Designing a nanobody against a cupin domain

A binder at this site must satisfy two kinds of chemistry at once. The target, a cupin type-2 domain-containing protein from Actinomycetota, offers strands rich in aliphatic and aromatic side chains, bordered by loops that carry charges and histidines. Covering nonpolar surface releases water, but any polar group buried along with it needs a new partner.

All structures and binding effects described here are computed, not measured in a laboratory.

Target sequence: MLNHALVSTQWHDTDAVSVWWGRFDDGGASDLHRHAGATQVYVVLDGEFVVDDGETELRLGPRDTAIIGPGEPHRIRAVGNSEVMVITTPGLR

Starting nanobody: QVQLVESGGGLVQPRGSLRLSCAASGFIRNIASMSWYRQAPGKEREMVSTIRFLTGKINYSDSVKGRFTISRDNAKNTVYLHMNSLKPEDTAVYYCNAESPWSDPWGQGTQVTVSS

Modelled complex:
């Protein structure tokens, strides 16, 4: 992530679940990454995101969701100024 | 991007002590936790200790409880692993990891060798 495009805050930090909020400027992106032991759920709050695994892409608008299983490579990229909530279960260690 | 640099490894006698350091640089505001892992030859990488940034919660693997202590220096963005009562079984490459919902960087590793 070229970090000038991302502001984020962790809302909850428990063993069962971690909840984050993130704001991206247009074109801002996460790294391509994975979480070996956790499922991630993206919930778009505003704007649009593209979620990709290096092969296919899924475009998400407000109130759309995506789920990423354990160990699955993924990256999220903003189209326009956008906001997303990320829920991870179990929580990030 | 967050970059991690481990240091402090070396050769030590049994029952000795070492302090490992992991310095984080770059966009560090988004770190959820920092962890130490280790990998001995022929074995899988295993968790040693984790510290969560929001709550300060610390976890240790059973194999190191009571002997190792993780701590954090917020002013220097550095996490330490204080290793006491070292055993030959603690010989491994020790890796630092930082986890967030957006990335999962690893350091290059630092070798700890406990001579028998």
């Amino acid at each position: 992530m070229l970090n000038h495009a991302l502001v984020s805050t962790q809302w909850h930090d428990t063993d069962a679940v971690s909840v984050w909020w993130g704001r991206f400027d247009d074109g801002g992106a996460s790294d391509l990454h994975r979480h070996a032991g956790a499922t991630q759920v993206y919930v778009v709050l505003d704007g649009e995101f593209v979620v990709d695994d290096g092969e296919t892409e899924l475009r998400l608008g407000p109130r759309d969701t995506a789920i990423i299983g354990p160990g699955e490579p993924h990256r999220i990229r903003a189209v326009g100024n956008s906001e997303v909530m990320v829920i991870t279960t179990p929580g990030l260690r | 991007q967050v970059q991690l640099v481990e240091s402090g490894g070396g050769l030590v006698q049994p029952r000795g002590s070492l302090r490992l350091s992991c310095a984080a640089s770059g966009f560090i505001r988004n770190i959820a936790s920092m962890s130490w892992y280790r990998q001995a030859p022929g074995k899988e990488r295993e968790m040693v200790s984790t510290i969560r940034f929001l709550t300060g919660k610390i976890n240790y693997s059973d194999s190191v409880k009571g002997r190792f202590t993780i701590s954090r220096d917020n002013a220097k963005n550095t996490v330490y692993l204080h290793m006491n009562s070292l055993k030959p079984e603690d010989t491994a490459v020790y890796y630092c990891n930082a986890e967030s919902p957006w990335s999962d960087p690893w350091g290059q590793g630092t070798q700890v060798t406990v001579s028998s």

Numbering is sequential along each chain, with no antibody scheme applied. Changes are always in the nanobody, and each candidate is built on and compared with the incumbent, the best design so far.

We begin with S33T+R52K. In CDR1, S33 hydrogen-bonds to the backbone of the target's R93; in CDR2, R52 forms salt bridges with the target's D13 and D15. Note that the pair is expected to weaken the complex. No reliable binding geometry emerges. Lysine keeps the charge but lacks arginine's broad guanidinium group, which may matter, though threonine's extra methyl could also be responsible.

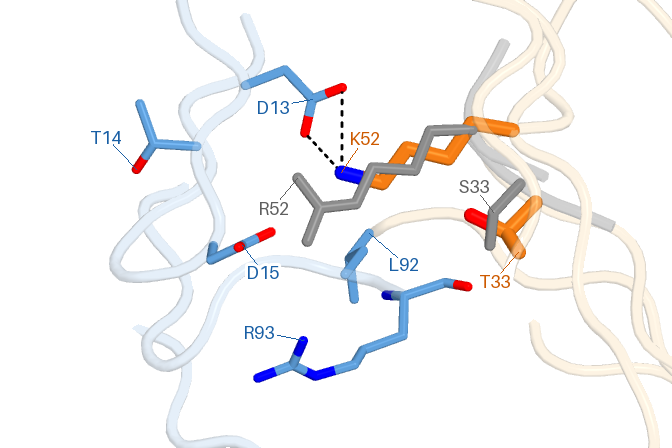
R52K and S33T near the target's D13, D15 and R93, with old side chains gray, new ones orange and target residues blue. Each close-up shows one of several predicted models, with close polar atoms joined by dashes; the text counts only contacts that most of the models share.

Next is T55Y+P101V. T55 in CDR2 hydrogen-bonds to the target's D13. P101 in CDR3 rests on the target's W20 and V86, its backbone bonding to H33 and Q40. The model suggests that these changes lower affinity. The placement is uncertain, so we can only speculate that tyrosine is too bulky or that the loop needs proline's rigidity.

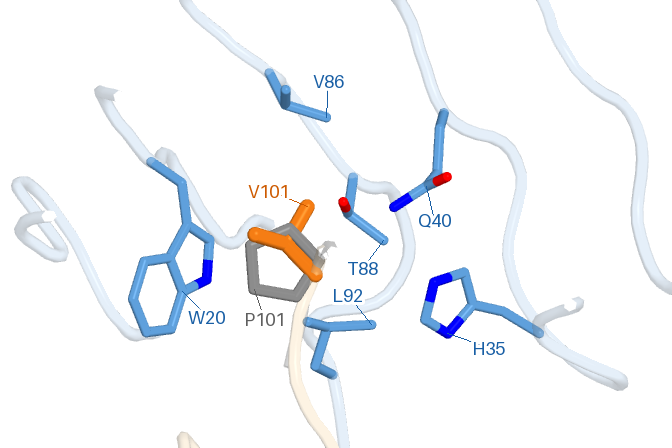
P101V beside the target's W20, Q40 and V86.

I51W+R52N alters CDR2, where I51 has no lasting target contact and R52 pairs with the target's aspartates. If this pair is engineered in, the target is predicted to find the nanobody a looser partner. Again the complex is poorly defined. Short, neutral asparagine cannot form salt bridges, and tryptophan might disturb the nanobody's own packing.

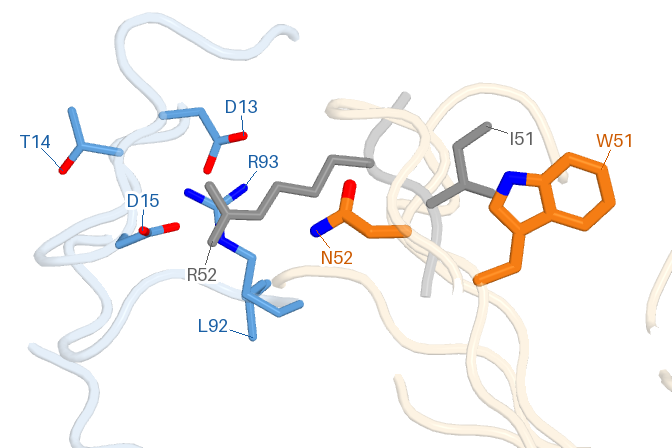
R52N and I51W near the target's D13, T14 and D15.

N30P+S33F alters CDR1. N30 lies against the target's L6 and hydrogen-bonds to its S8, while S33 holds the target's R93 backbone. This variant's predicted binding underperforms the incumbent. There is no dependable structure to inspect, but both replacements give up side-chain hydrogen bonding.

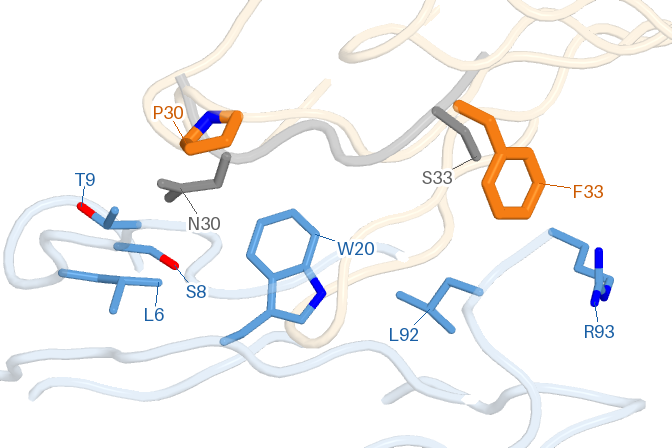
N30P and S33F with the target's L6, S8, L92 and R93.

N30Y+A32G replaces the same asparagine, along with A32, which sits on the target's W20 and L92. The pair is expected to strengthen the complex, and it becomes the incumbent. Y30 spreads over the target's L6, V7 and S8, while G32 only grazes the surface. The nanobody's T50 and R52 gain bonds to the target's R93 and L92 backbone, although S33 loses its own. The ring plausibly covers the strand better, and glycine may let the loop settle.

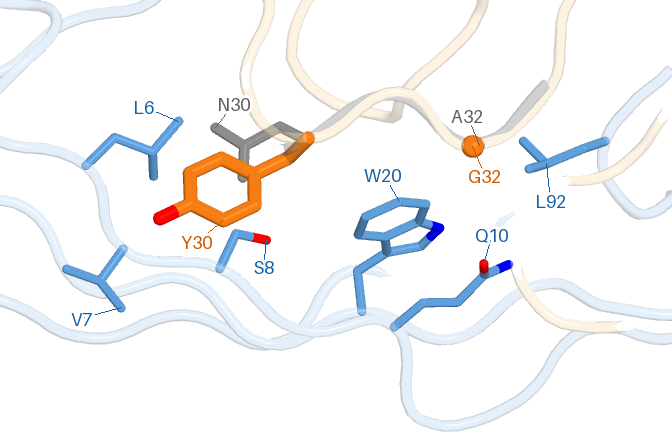
N30Y and A32G with the target's L6, V7, S8, W20 and L92.

Now consider F27L+T55A. F27 in CDR1 touches the target's N3 and H4, and T55 bonds to the target's D13 through both side chain and backbone. The model suggests that affinity stays about where it was, so the incumbent remains. L27 loses steady contact, while A55 keeps the backbone bond. Either the lost contacts matter little, or new ones from the nanobody's R52 and W102 compensate.

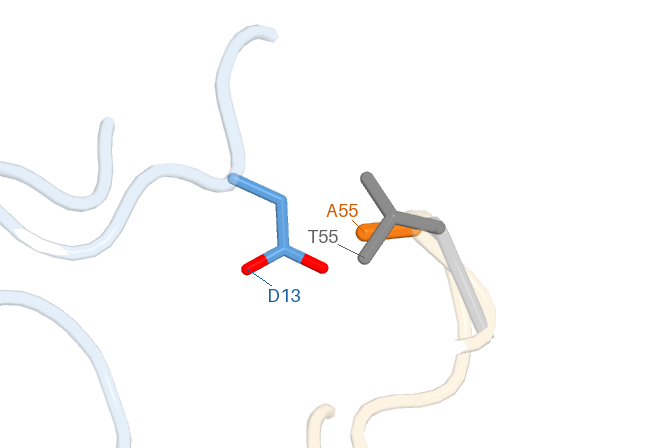
T55A beside the target's D13.

Y30K+K57D replaces the ring on the target's L6 to S8 and the CDR2 lysine paired with the target's D15. With these changes, the target is predicted to find a looser partner. K30 shifts to the target's W20, and D57 makes no persistent contact. Uncovering the strand and putting an acid near an acidic loop could both be costly.

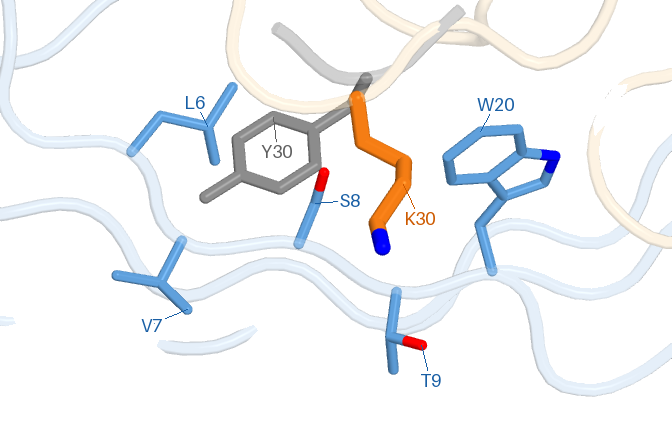
Y30K with the target's L6, V7, S8 and W20.

E99R+S103Y alters CDR3. E99 touches the target's L92 and bonds to its R93 backbone; S103 merely brushes the target's H33 and H35. The variant's computed binding outperforms the incumbent, and both changes are carried forward. R99 makes the same contacts despite the reversed charge, suggesting that an acid is unnecessary here. Y103 reaches the target's L2, and that added nonpolar contact may explain the gain.

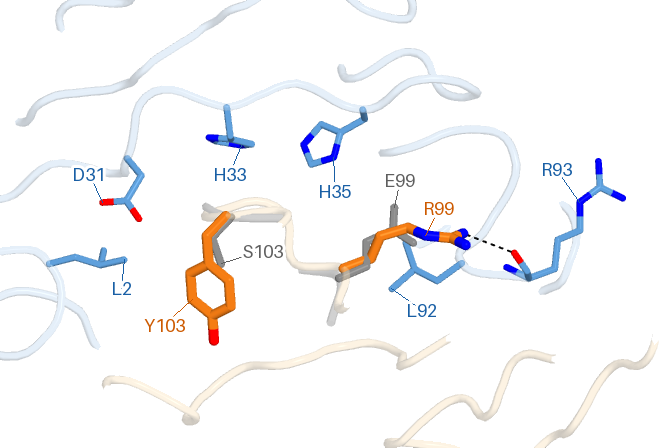
E99R and S103Y with the target's L2, H33, H35, L92 and R93.

In G32N+L54Q, the glycine skims the target's Q10, W20 and L92, and L54 in CDR2 lies on the target's Q10 and D13. Note that the complex is expected to weaken. N32 gains hydrogen bonds to the target's Q10 and L92 backbone, but Q54 scarcely reaches the target, and the nanobody's S33 loses its hold on L92. New hydrogen bonds need not repay lost packing, perhaps because they only replace bonds to water.

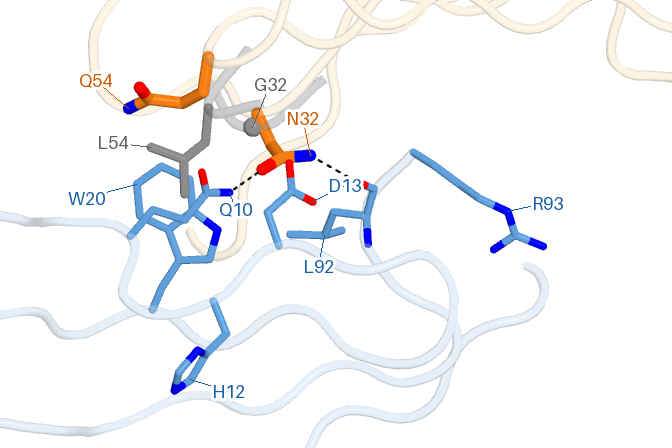
G32N and L54Q with the target's Q10, D13, W20 and L92.

I58L+R99F pairs a CDR2 residue lacking steady target contact with the arginine beside the target's L92 and R93. The model suggests higher affinity than before, making this the incumbent. L58 still makes no steady contact. F99 gives up the backbone hydrogen bond but nestles against the target's H35, T88 and L92. A flat, nonpolar ring probably suits this patch, though an indirect effect of L58 cannot be excluded.

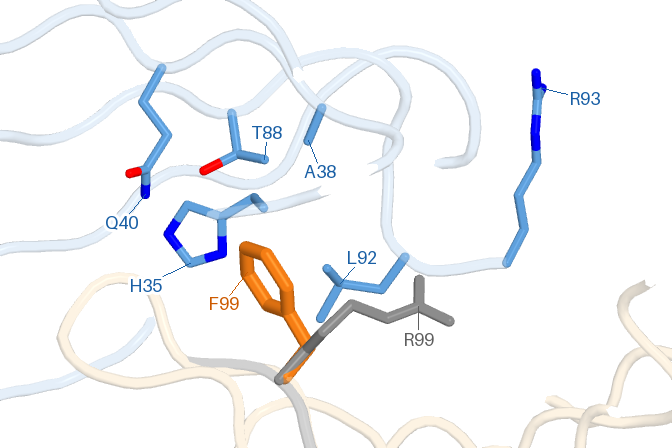
R99F with the target's H35, T88 and L92.

Y30N+F99Q replaces two rings with amides. Y30 covers the target's L6 to S8 and now also bonds to the L6 backbone; F99 occupies the patch just described. If both are engineered in, the target should find a looser partner, according to the prediction. N30 makes hydrogen bonds but misses the target's V7, and Q99 retains only L92. Reduced surface coverage is the likely cost.

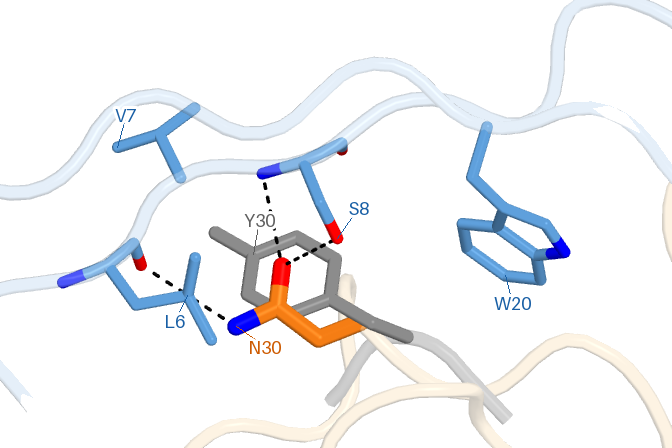
Y30N with the target's L6, V7 and S8.

Next comes N59G+D104P. N59 in CDR2 leans on the target's R93, and D104 in CDR3 hydrogen-bonds to the target's H35. This variant's predicted binding falls far below the incumbent's. G59 loses its contact, and P104 touches the target's H33 and H35 without that bond. Both changes also alter backbone flexibility, which may add to the penalty.

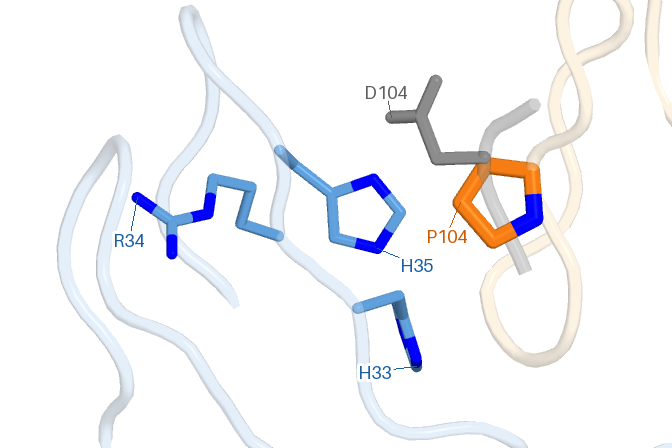
D104P with the target's H33, R34 and H35.

R52Y+N59A replaces that same asparagine and the arginine that bridges the target's D13 and D15 and bonds to its L92 backbone. The pair is expected to weaken the complex greatly. Y52 touches only the target's L92, A59 loses R93, and the nanobody's T55 no longer bonds to D13. A regained salt bridge from the nanobody's K57 to D15 appears insufficient. Arginine probably serves by linking two target loops.

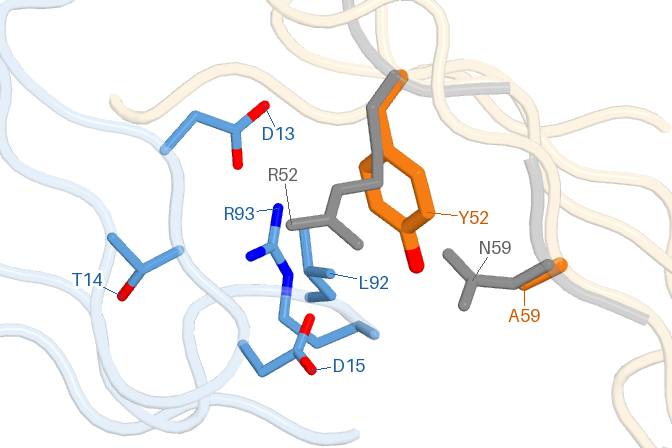
R52Y and N59A with the target's D13, D15, L92 and R93.

Y30A+F99W shrinks the ring on the target's L6 to S8 and enlarges the one on its H35, T88 and L92. The model suggests lower affinity. W99 keeps those contacts, adds the target's W20 and bonds to H35. However, A30 makes only glancing contact, and the nanobody's F27 and S33 lose packing. The loss may stem from CDR1, so tryptophan itself is not ruled out.

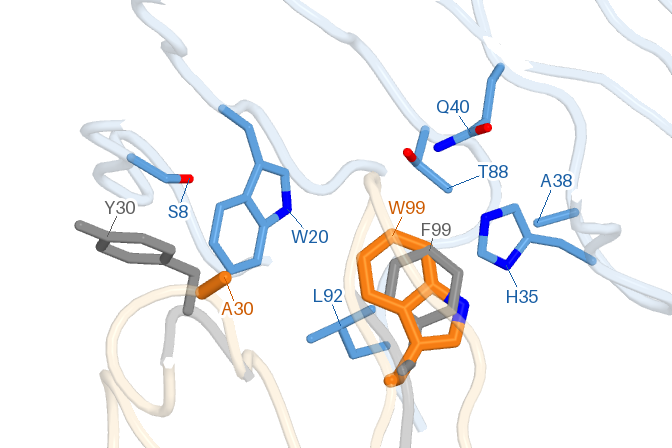
F99W and Y30A with the target's S8, W20, H35, T88 and L92.

In T50R+P101L, the CDR2 threonine touches the target's R93, and the proline sits on the target's W20 and V86. With this pair, the target is predicted to find a much looser partner. R50 has no steady contact, possibly repelled by R93. L101 keeps the proline's contacts and adds the target's H35, yet the nanobody's F27 and Y30 lose interactions, suggesting a shift in how it sits.

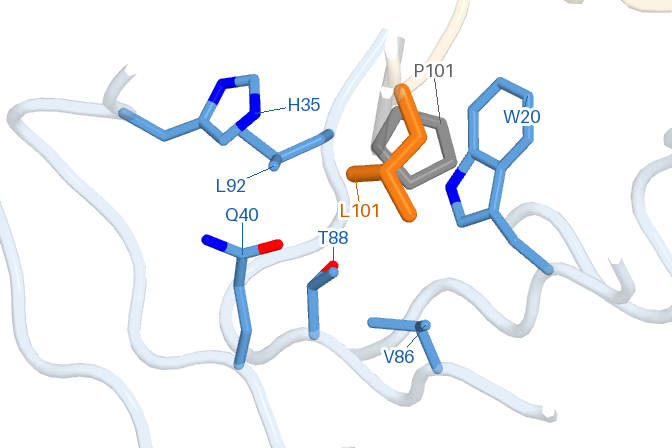
P101L with the target's W20, H35 and V86.

F99Y+W102H adds a hydroxyl to the ring on the target's H35, T88 and L92, and replaces a CDR3 tryptophan that contacts the target's L2, L6, G22, F24, V84 and V86 and bonds to S8. The variant's computed binding underperforms the incumbent by a wide margin. No trustworthy arrangement is found. The smaller, more polar histidine probably cannot fill the tryptophan's pocket, though the hydroxyl may also be poorly accommodated.

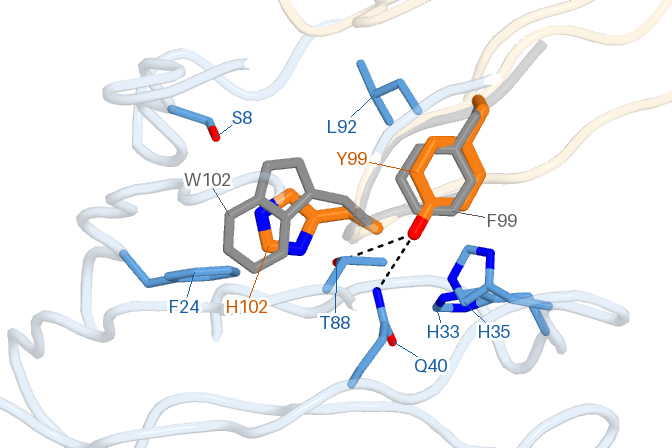
W102H and F99Y with the target's S8, F24, H35, T88 and L92.

The best design overall carries N30Y+A32G+I58L+E99F+S103Y. It is predicted to bind far better than the starting nanobody, with a confidently modelled interface.

Its sequence: QVQLVESGGGLVQPRGSLRLSCAASGFIRYIGSMSWYRQAPGKEREMVSTIRFLTGKLNYSDSVKGRFTISRDNAKNTVYLHMNSLKPEDTAVYYCNAFSPWYDPWGQGTQVTVSS

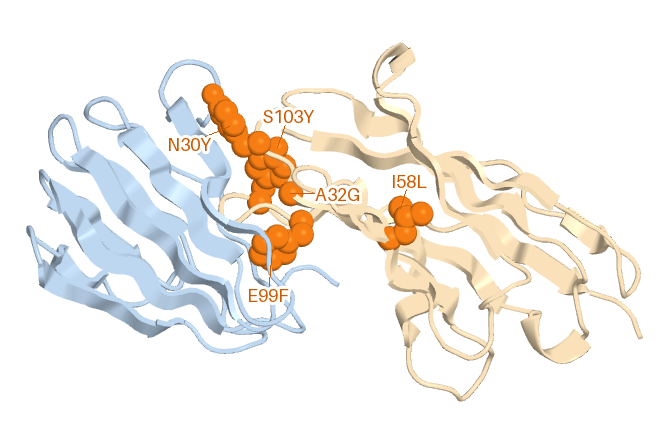
The final complex, with the target pale blue, the nanobody pale orange and side chains that differ from the start as orange spheres.

What does this target want? Because changes came in pairs, each preference is an inference. The predictions favor aromatic coverage: nanobody W102 in the hydrophobic pocket around the target's F24, V84 and V86, Y30 along its L6 to S8, F99 against its H35, T88 and L92, and Y103 on its L2. They favor proline at nanobody position 101, small residues at 32 and 33, and leucine at 54. Among polar contacts, they favor nanobody R52 pairing with the target's D13 and D15, D104 bonding to its H35, and neutral T50 and N59 beside its R93. Nanobody positions 27 and 55 seem to tolerate smaller side chains. The predictions argue against replacing R52, even with lysine, against placing like charges near the target's D15 or R93, and against trading broad packing for extra hydrogen bonds.